Researcher: The target is a virulence factor domain-containing protein from Pseudomonadota. Its site spans helices, strands and loops, and the binder is a nanobody.

Target sequence: MAALTIVSWRGIPAQVIVKQGRKSAKVLLSPRFQHAIDRAAMRAGKGGSEAYMADWQRGAPRECGDDLQAEAEAEAARIEARFDDEALKRLVRQKGLACPA

Starting nanobody: QVQLQESGGGLVQPGGSLRLSCAASGFTFRLELMYWVRQAPEKGLEWVSTIGFYGETKYYKDSVKGRFTVSRDNAKNTLYLQMNSLKPEDAAQYYCAKTEFDDESNGVNRLGLGYRGQGTQVTVSS

Backbone model:
Amino acid sequence: MAALTIVSWRGIPAQVIVKQGRKSAKVLLSPRFQHAIDRAAMRAGKGGSEAYMADWQRGAPRECGDDLQAEAEAEAARIEARFDDEALKRLVRQKGLACPA
Amino acid sequence: QVQLQESGGGLVQPGGSLRLSCAASGFTFRLELMYWVRQAPEKGLEWVSTIGFYGETKYYKDSVKGRFTVSRDNAKNTLYLQMNSLKPEDAAQYYCAKTEFDDESNGVNRLGLGYRGQGTQVTVSS
């Protein structure tokens, strides 16, 4: 069984990691996610300090299939679809903090 | 496995310049945040600069902003730190580092605690 984790800066995703033992596959989300993180960090006043590093998080792992690369790519595609440009703009305005639904 | 090897340190006069390099192997370099930390005698480990995955995002400690430039060459698996206008307070052992996001240890972004090299010494003569 492999485990899938999403790495985020606050509520803005950056990459998907799938691990199984010593093997891993990692997929970096498209550049618009890093750009959103940069803008959110600037709004939060963290863009010039090590405080920026402290807000990186690993999400709770979940079980996934054994094709590590395929699982990582599929989750990345779901994240790309879920976080359209308007969703990222909203997160930037909120300084990267996810709003409870 | 993960190997980070710093080079380019040396002795310079105040106002001088050095370019540090960090050769990386044992991981997919383009997928990691990279950063520089330094340690002077009788001081703790101090964050200096961070660079994002694509080499566009660059953050600096306030005391080095405008003087230091971080860069990366993902094709060569190499991280750089261009240090200009060096001051005596910049003298330290410099380390490159990466955060391992898939490490399940309880370590929060601890500077230099996970994966870092052996360092390269920068000395600024007085």
């Amino acid at each position: 069984m492999a485990a899938l984790t999403i790495v985020s800066w606050r509520g803005i995703p950056a990459q998907v990691i799938v691990k199984q033992g010593r093997k891993s596959a990692k997929v970096l989300l498209s550049p618009r996610f890093q750009h959103a993180i940069d803008r959110a960090a600037m709004r939060a006043g963290k863009g010039g300090s090590e405080a920026y590093m402290a807000d990186w998080q690993r999400g709770a792992p979940r079980e996934c299939g054994d094709d590590l690369q395929a699982e990582a790519e599929a989750e990345a595609a779901r994240i790309e679809a879920r976080f359209d440009d308007e969703a990222l703009k909203r997160l930037v305005r909120q300084k990267g903090l996810a709003c409870p639904a | 496995q993960v190997q980070l090897q710093e080079s380019g340190g040396g002795l310079v006069q105040p106002g001088g310049s050095l370019r540090l390099s960090c050769a990386a192997s044992g991981f997919t370099f383009r997928l990691e945040l990279m950063y520089w930390v330094r340690q002077a005698p009788e001081k703790g480990l101090e964050w200096v600069s961070t660079i994002g995955f694509y080499g566009e995002t660059k953050y600096y400690k306030d005391s080095v902003k405008g003087r230091f430039t971080v860069s990366r060459d993902n094709a060569k698996n190499t991280l750089y730190l261009q240090m200009n206008s060096l001051k005596p307070e910049d003298a330290a052992q410099y380390y490159c580092a990466k955060t391992e996001f898939d490490d399940e240890s309880n370590g929060v972004n601890r500077l230099g605690l996970g994966y870092r090299g052996q360092g390269t010494q920068v000395t600024v003569s007085s």

Modeller: All structures and binding changes here are computed, with no measurement confirming them. Numbering is sequential along each chain, not an antibody scheme. Each nanobody mutant is compared with the baseline, the best design so far.

Researcher: I can only fund mutants that improve binding. Does L33→K + T50→D + T57→D + D103→P qualify?

Modeller: It doesn't; predicted binding falls sharply, with no reliable pose. T57 originally hydrogen-bonds to target D38, which might repel an aspartate, though no mutation is isolated.

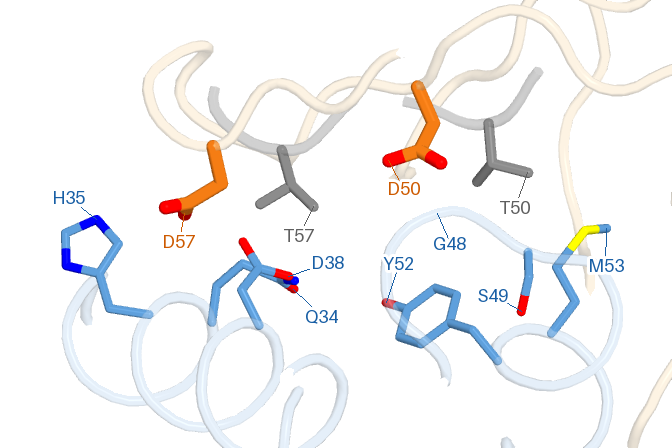
T57→D and T50→D near target D38, Y52 and M53, with old side chains gray, new ones orange and target residues blue. Dashes in these pictures mark polar contacts in a single prediction; the description keeps to bonds found in a majority of the models.

Researcher: Characterise the outcome of L31→F + F53→T + E56→L + T57→Y.

Modeller: Greatly impaired predicted binding, and uncertain placement. Threonine may poorly replace F53's ring against target L28 and W56, and leucine cannot reproduce E56's hydrogen bond to target H35.

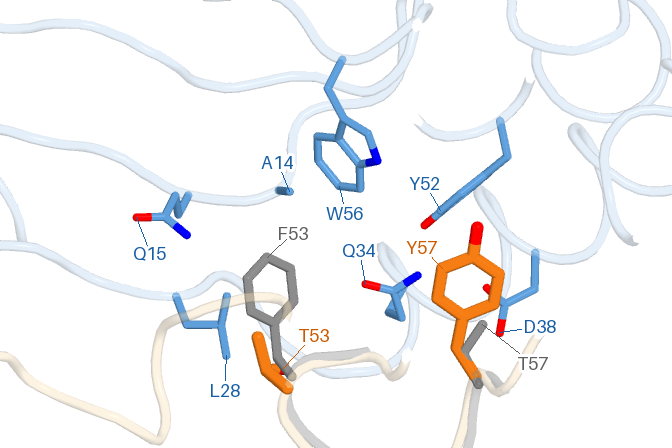
T57→Y and F53→T, overlaid on the baseline pose, near target L28, D38 and W56.

Researcher: Should I worry about L33→I + T99→Q + E100→Y + F101→Y?

Modeller: Yes, binding is predicted to worsen greatly, and no convincing pose emerges. Removing the charge that pairs E100 with target K26 may contribute.

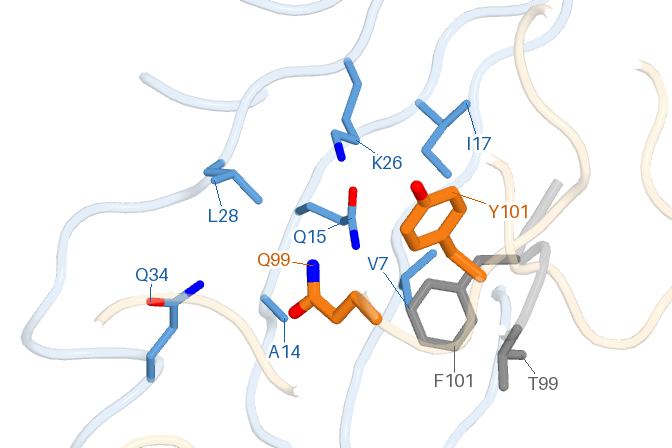
F101→Y and T99→Q with target V7, I17 and K26.

Researcher: Is E104→S deleterious?

Modeller: No, it is predicted to be neutral. Either residue only grazes target R58, and the baseline stays.

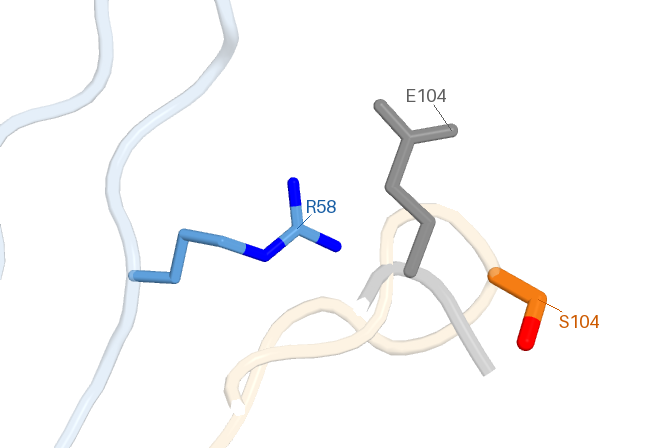
E104→S beside target R58.

Researcher: Judge L31→I + F53→Y + F101→S + N109→F: does binding drop?

Modeller: Yes, predicted binding drops steeply, leaving the pose unresolved. Serine probably cannot cover target V7 and W56 as F101 does.

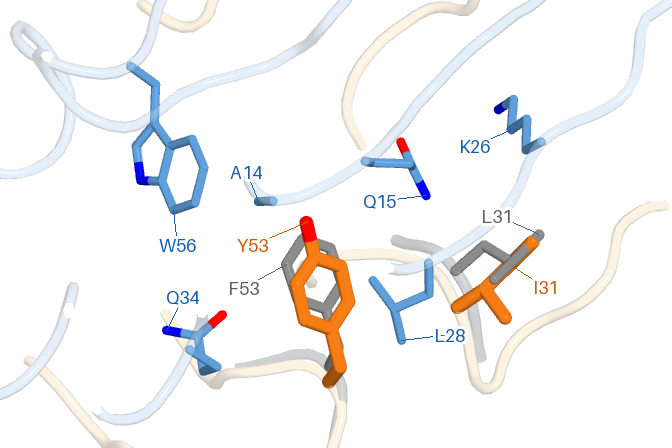
F53→Y and L31→I near target Q15, L28 and W56.

Researcher: Does T50→F earn a place in my budget?

Modeller: It does; predicted binding rises greatly, making this the baseline. In CDR2, threonine touches target M53, whereas phenylalanine also reaches target Y52, probably covering that hydrophobic helical patch better. Elsewhere, T57 gains a hydrogen bond to target Q34, while D103 loses its backbone bond to target R58.

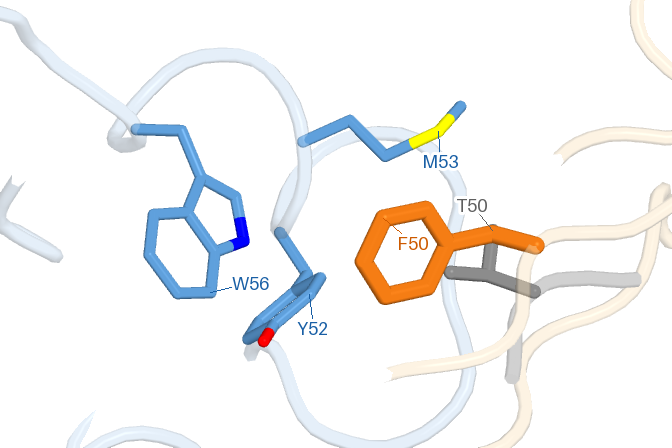
T50→F with target Y52, M53 and W56.

Researcher: Characterise F53→L + Y54→N + F101→I + D103→W.

Modeller: Severely impaired predicted binding, without a trustworthy pose. The cost may come from removing rings that meet target L28, P31 and W56, along with D103's salt bridges to target K19 and R58.

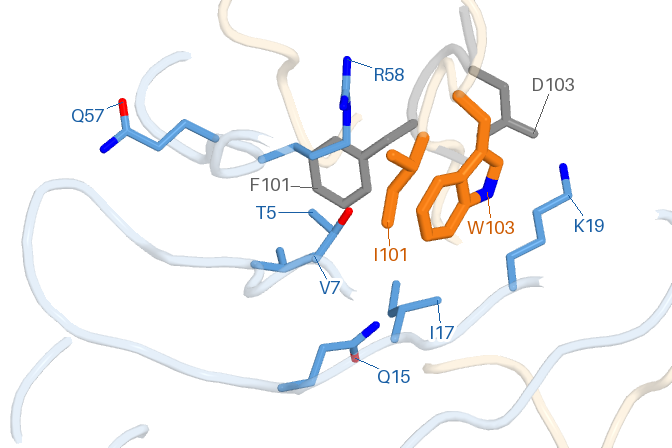
F101→I and D103→W near target V7, K19 and R58.

Researcher: Should F53→W + Y54→F + D102→E + V108→F worry me?

Modeller: No, it is predicted to enhance binding and becomes the baseline. The broader W53 adds target A14 and W56 to its contacts with target Q15 and L28. F54 keeps tyrosine's packing without its hydrogen bond to the target L29 backbone.

In CDR3, D102 only skims target R58, but the longer E102 lies against target I17 and K19, hydrogen-bonds to target S24 and salt-bridges target K26. F108 reaches target M53 and W56, where valine has no steady contact. Extra reach plausibly helps, but individual contributions are unknown.

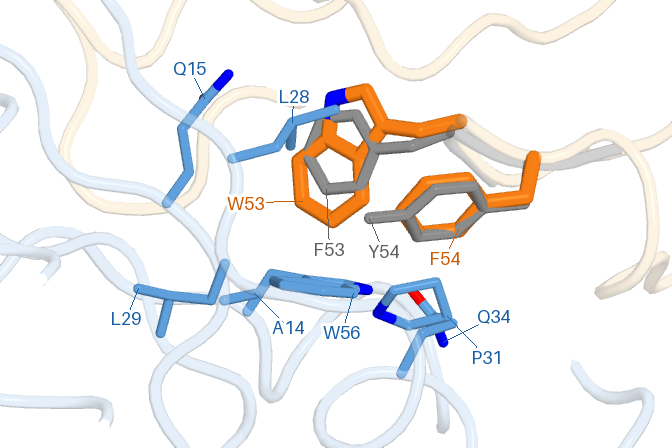
F53→W and Y54→F with target A14, L28, P31 and W56.

Researcher: Is L31→T + Y59→W + E102→Y + N106→V deleterious?

Modeller: Yes, strongly so in the prediction, and the pose shifts. T31 loses leucine's packing against target K26 and L28, position 59 trades target G47, G48 and Y52 for A41 and M42, and position 102 disengages.

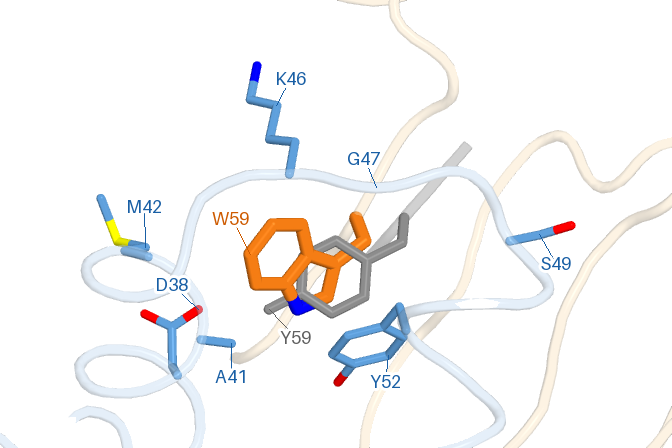
Y59→W near target A41, M42 and Y52.

Researcher: Judge L31→M + F54→R + S105→Y + F108→L: does binding drop?

Modeller: No, predicted binding holds steady, so the baseline stands. R54 gains a hydrogen bond to the target L29 backbone, perhaps offsetting the loss of F108's packing and S105's backbone bond to target R58.

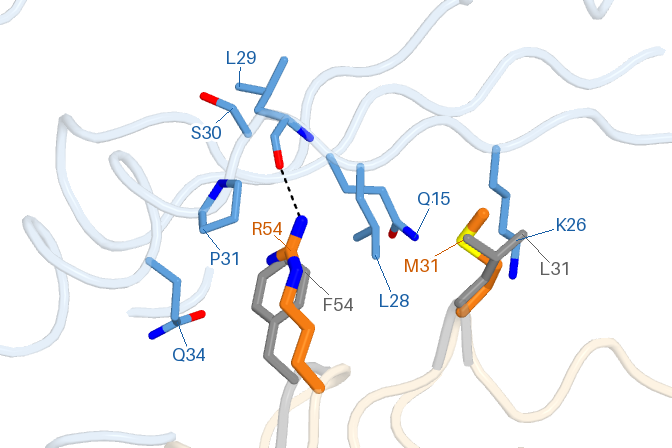
F54→R and L31→M near target K26, L29 and P31.

Researcher: Does F50→T + W53→F + N106→D + F108→K qualify for funding?

Modeller: It doesn't; predicted binding goes far down. Position 50 loses target Y52, position 53 loses target A14 and Q15, and position 108 loses target M53 and W56, suggesting that this aromatic coverage matters collectively.

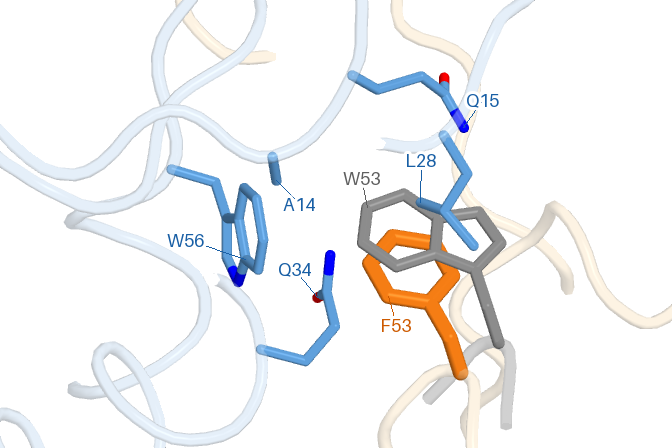
W53→F with target A14, Q15, L28 and W56.

Researcher: Characterise E104→S on the current baseline.

Modeller: Impaired predicted binding this time. Both residues make a backbone hydrogen bond to target R58, so local contacts don't explain it, although framework W47 loses touch with target M53.

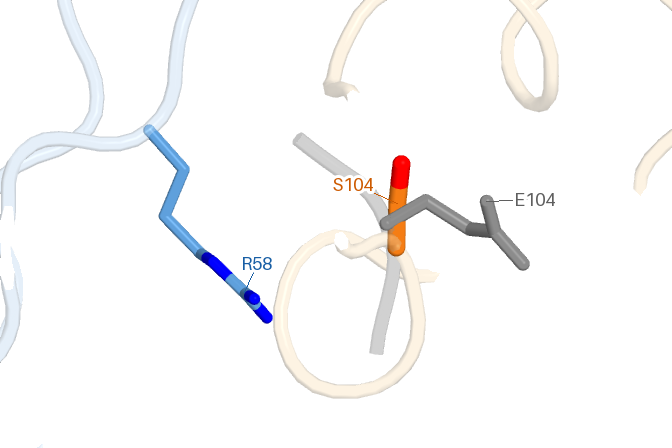
E104→S next to target R58.

Researcher: Should I be concerned about R30→W + L31→Q + F50→V + F108→L?

Modeller: Yes, much weaker binding is predicted, with no dependable pose. Shrinking both phenylalanines that meet target M53 may hurt, as may making L31 polar beside target L28.

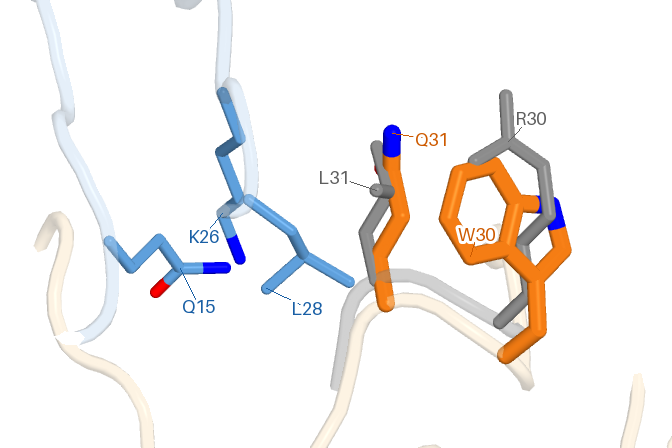
L31→Q and R30→W near target Q15, K26 and L28.

Researcher: Is E32→G + Y59→M + D103→R + F108→Y deleterious?

Modeller: Yes, modelled binding suffers badly. Salt bridges from E32 to target K26 and from D103 to target K19 vanish, as does position 108's packing. Arginine probably suits that positively charged neighbourhood poorly.

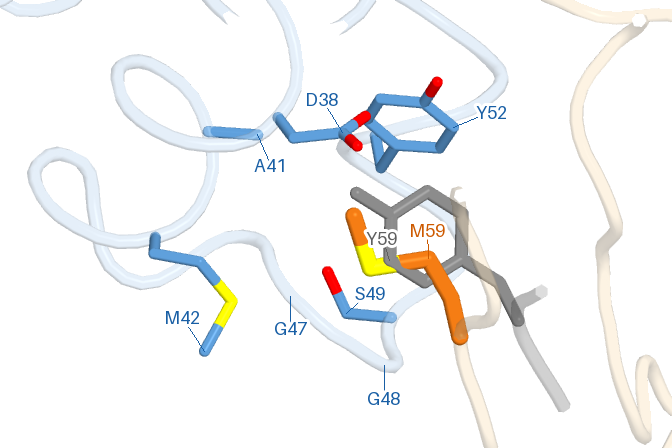
Y59→M near target G47, G48 and Y52.

Researcher: Judge E102→V: does binding drop?

Modeller: Yes, it is predicted to drop. Valine keeps none of glutamate's contacts with target I17, K19, S24 and K26, suggesting that length and charge matter here.

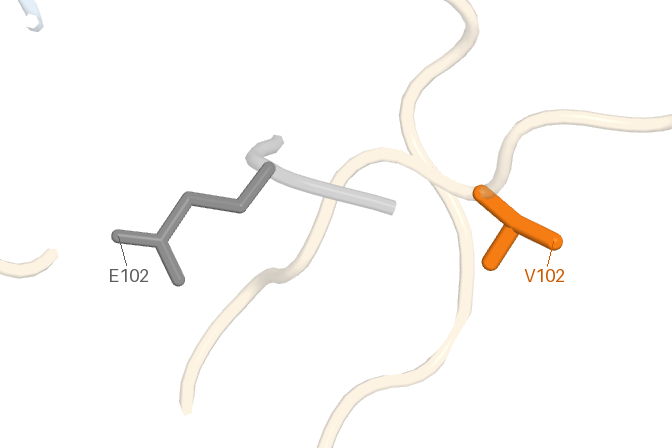
E102→V, with the old binder overlaid on the new pose and no target residue close enough to draw.

Researcher: Does L31→M alone merit my budget?

Modeller: It doesn't; computed binding goes down. Methionine retains leucine's backbone hydrogen bond to target Q15 and packing against target K26 and L28, so the contacts leave this unexplained.

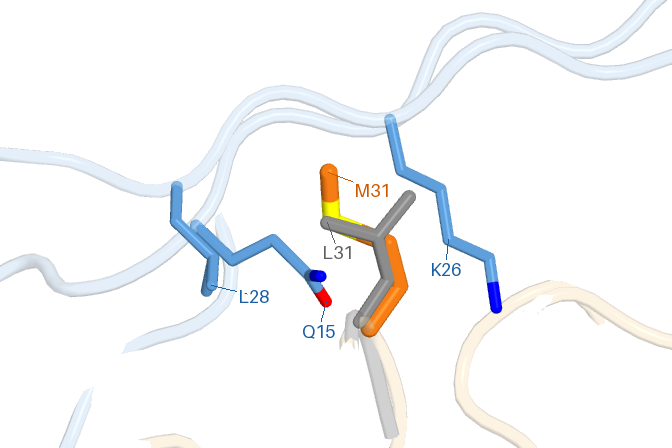
L31→M with target Q15, K26 and L28.

Researcher: Characterise L31→D + W53→Y + F54→D + E102→P.

Modeller: Heavily impaired predicted binding, with no credible pose. Aspartates likely make poor substitutes for the hydrophobic residues around target L28, and proline cannot salt-bridge target K26.

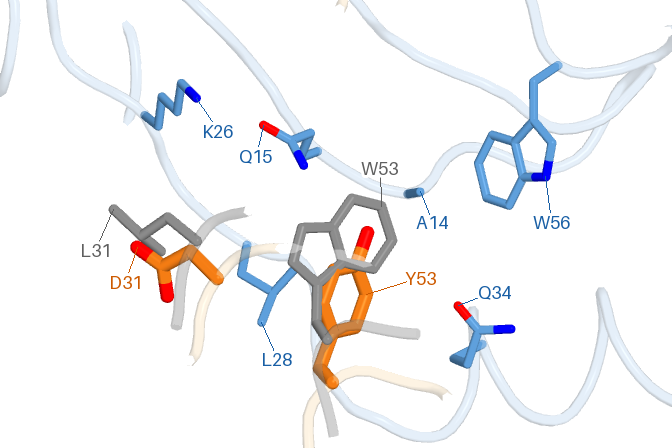
W53→Y and L31→D near target Q15, L28 and W56.

Researcher: Should I worry about L33→M + D103→N + E104→S + S105→N?

Modeller: No, binding is expected to improve, and this becomes the baseline. M33 keeps leucine's contact with target W56. N103 replaces a salt bridge to target K19 with a hydrogen bond, and N105 hydrogen-bonds to target R58 in place of serine's backbone pairing. S104 merely brushes that arginine. These exchanges don't clearly explain the gain, and E104→S alone predicts no benefit.

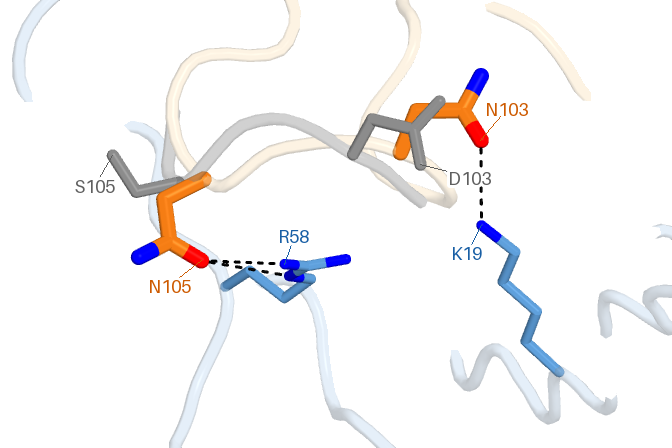
S105→N and D103→N with target K19 and R58.

Researcher: Which design is best overall?

Modeller: That one, with far better predicted binding than the start. It carries L33→M + T50→F + F53→W + Y54→F + D102→E + D103→N + E104→S + S105→N + V108→F.

Its sequence: QVQLQESGGGLVQPGGSLRLSCAASGFTFRLEMMYWVRQAPEKGLEWVSFIGWFGETKYYKDSVKGRFTVSRDNAKNTLYLQMNSLKPEDAAQYYCAKTEFENSNNGFNRLGLGYRGQGTQVTVSS

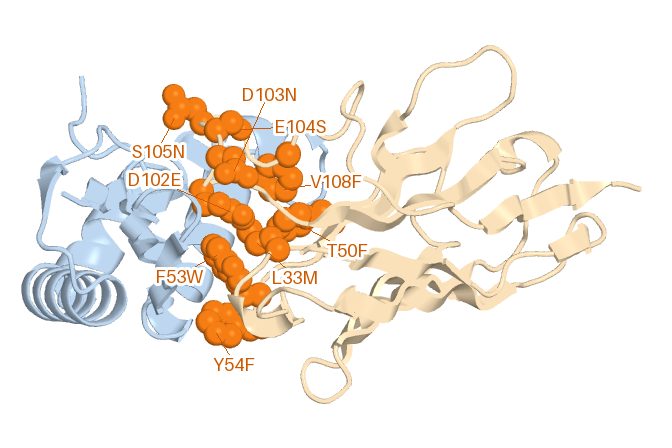
The final complex, with the target pale blue, the binder pale orange and mutated side chains as orange spheres.

Researcher: What does this target want from a binder?

Modeller: The predictions favor aromatic coverage of its hydrophobic patches, most clearly F50 against target Y52 and M53. Grouped mutations also support W53 and F54 around target L28, and F101 and F108 around target W56. Along the positively charged strands, they favor acidic E32 and E102 beside target K26, and hydrogen-bonding residues at binder positions 103 and 105 for target K19 and R58. Leucine is preferred at binder position 31. The predictions discourage shrinking the aromatics, putting acids against hydrophobic patches and removing the partners of target K26.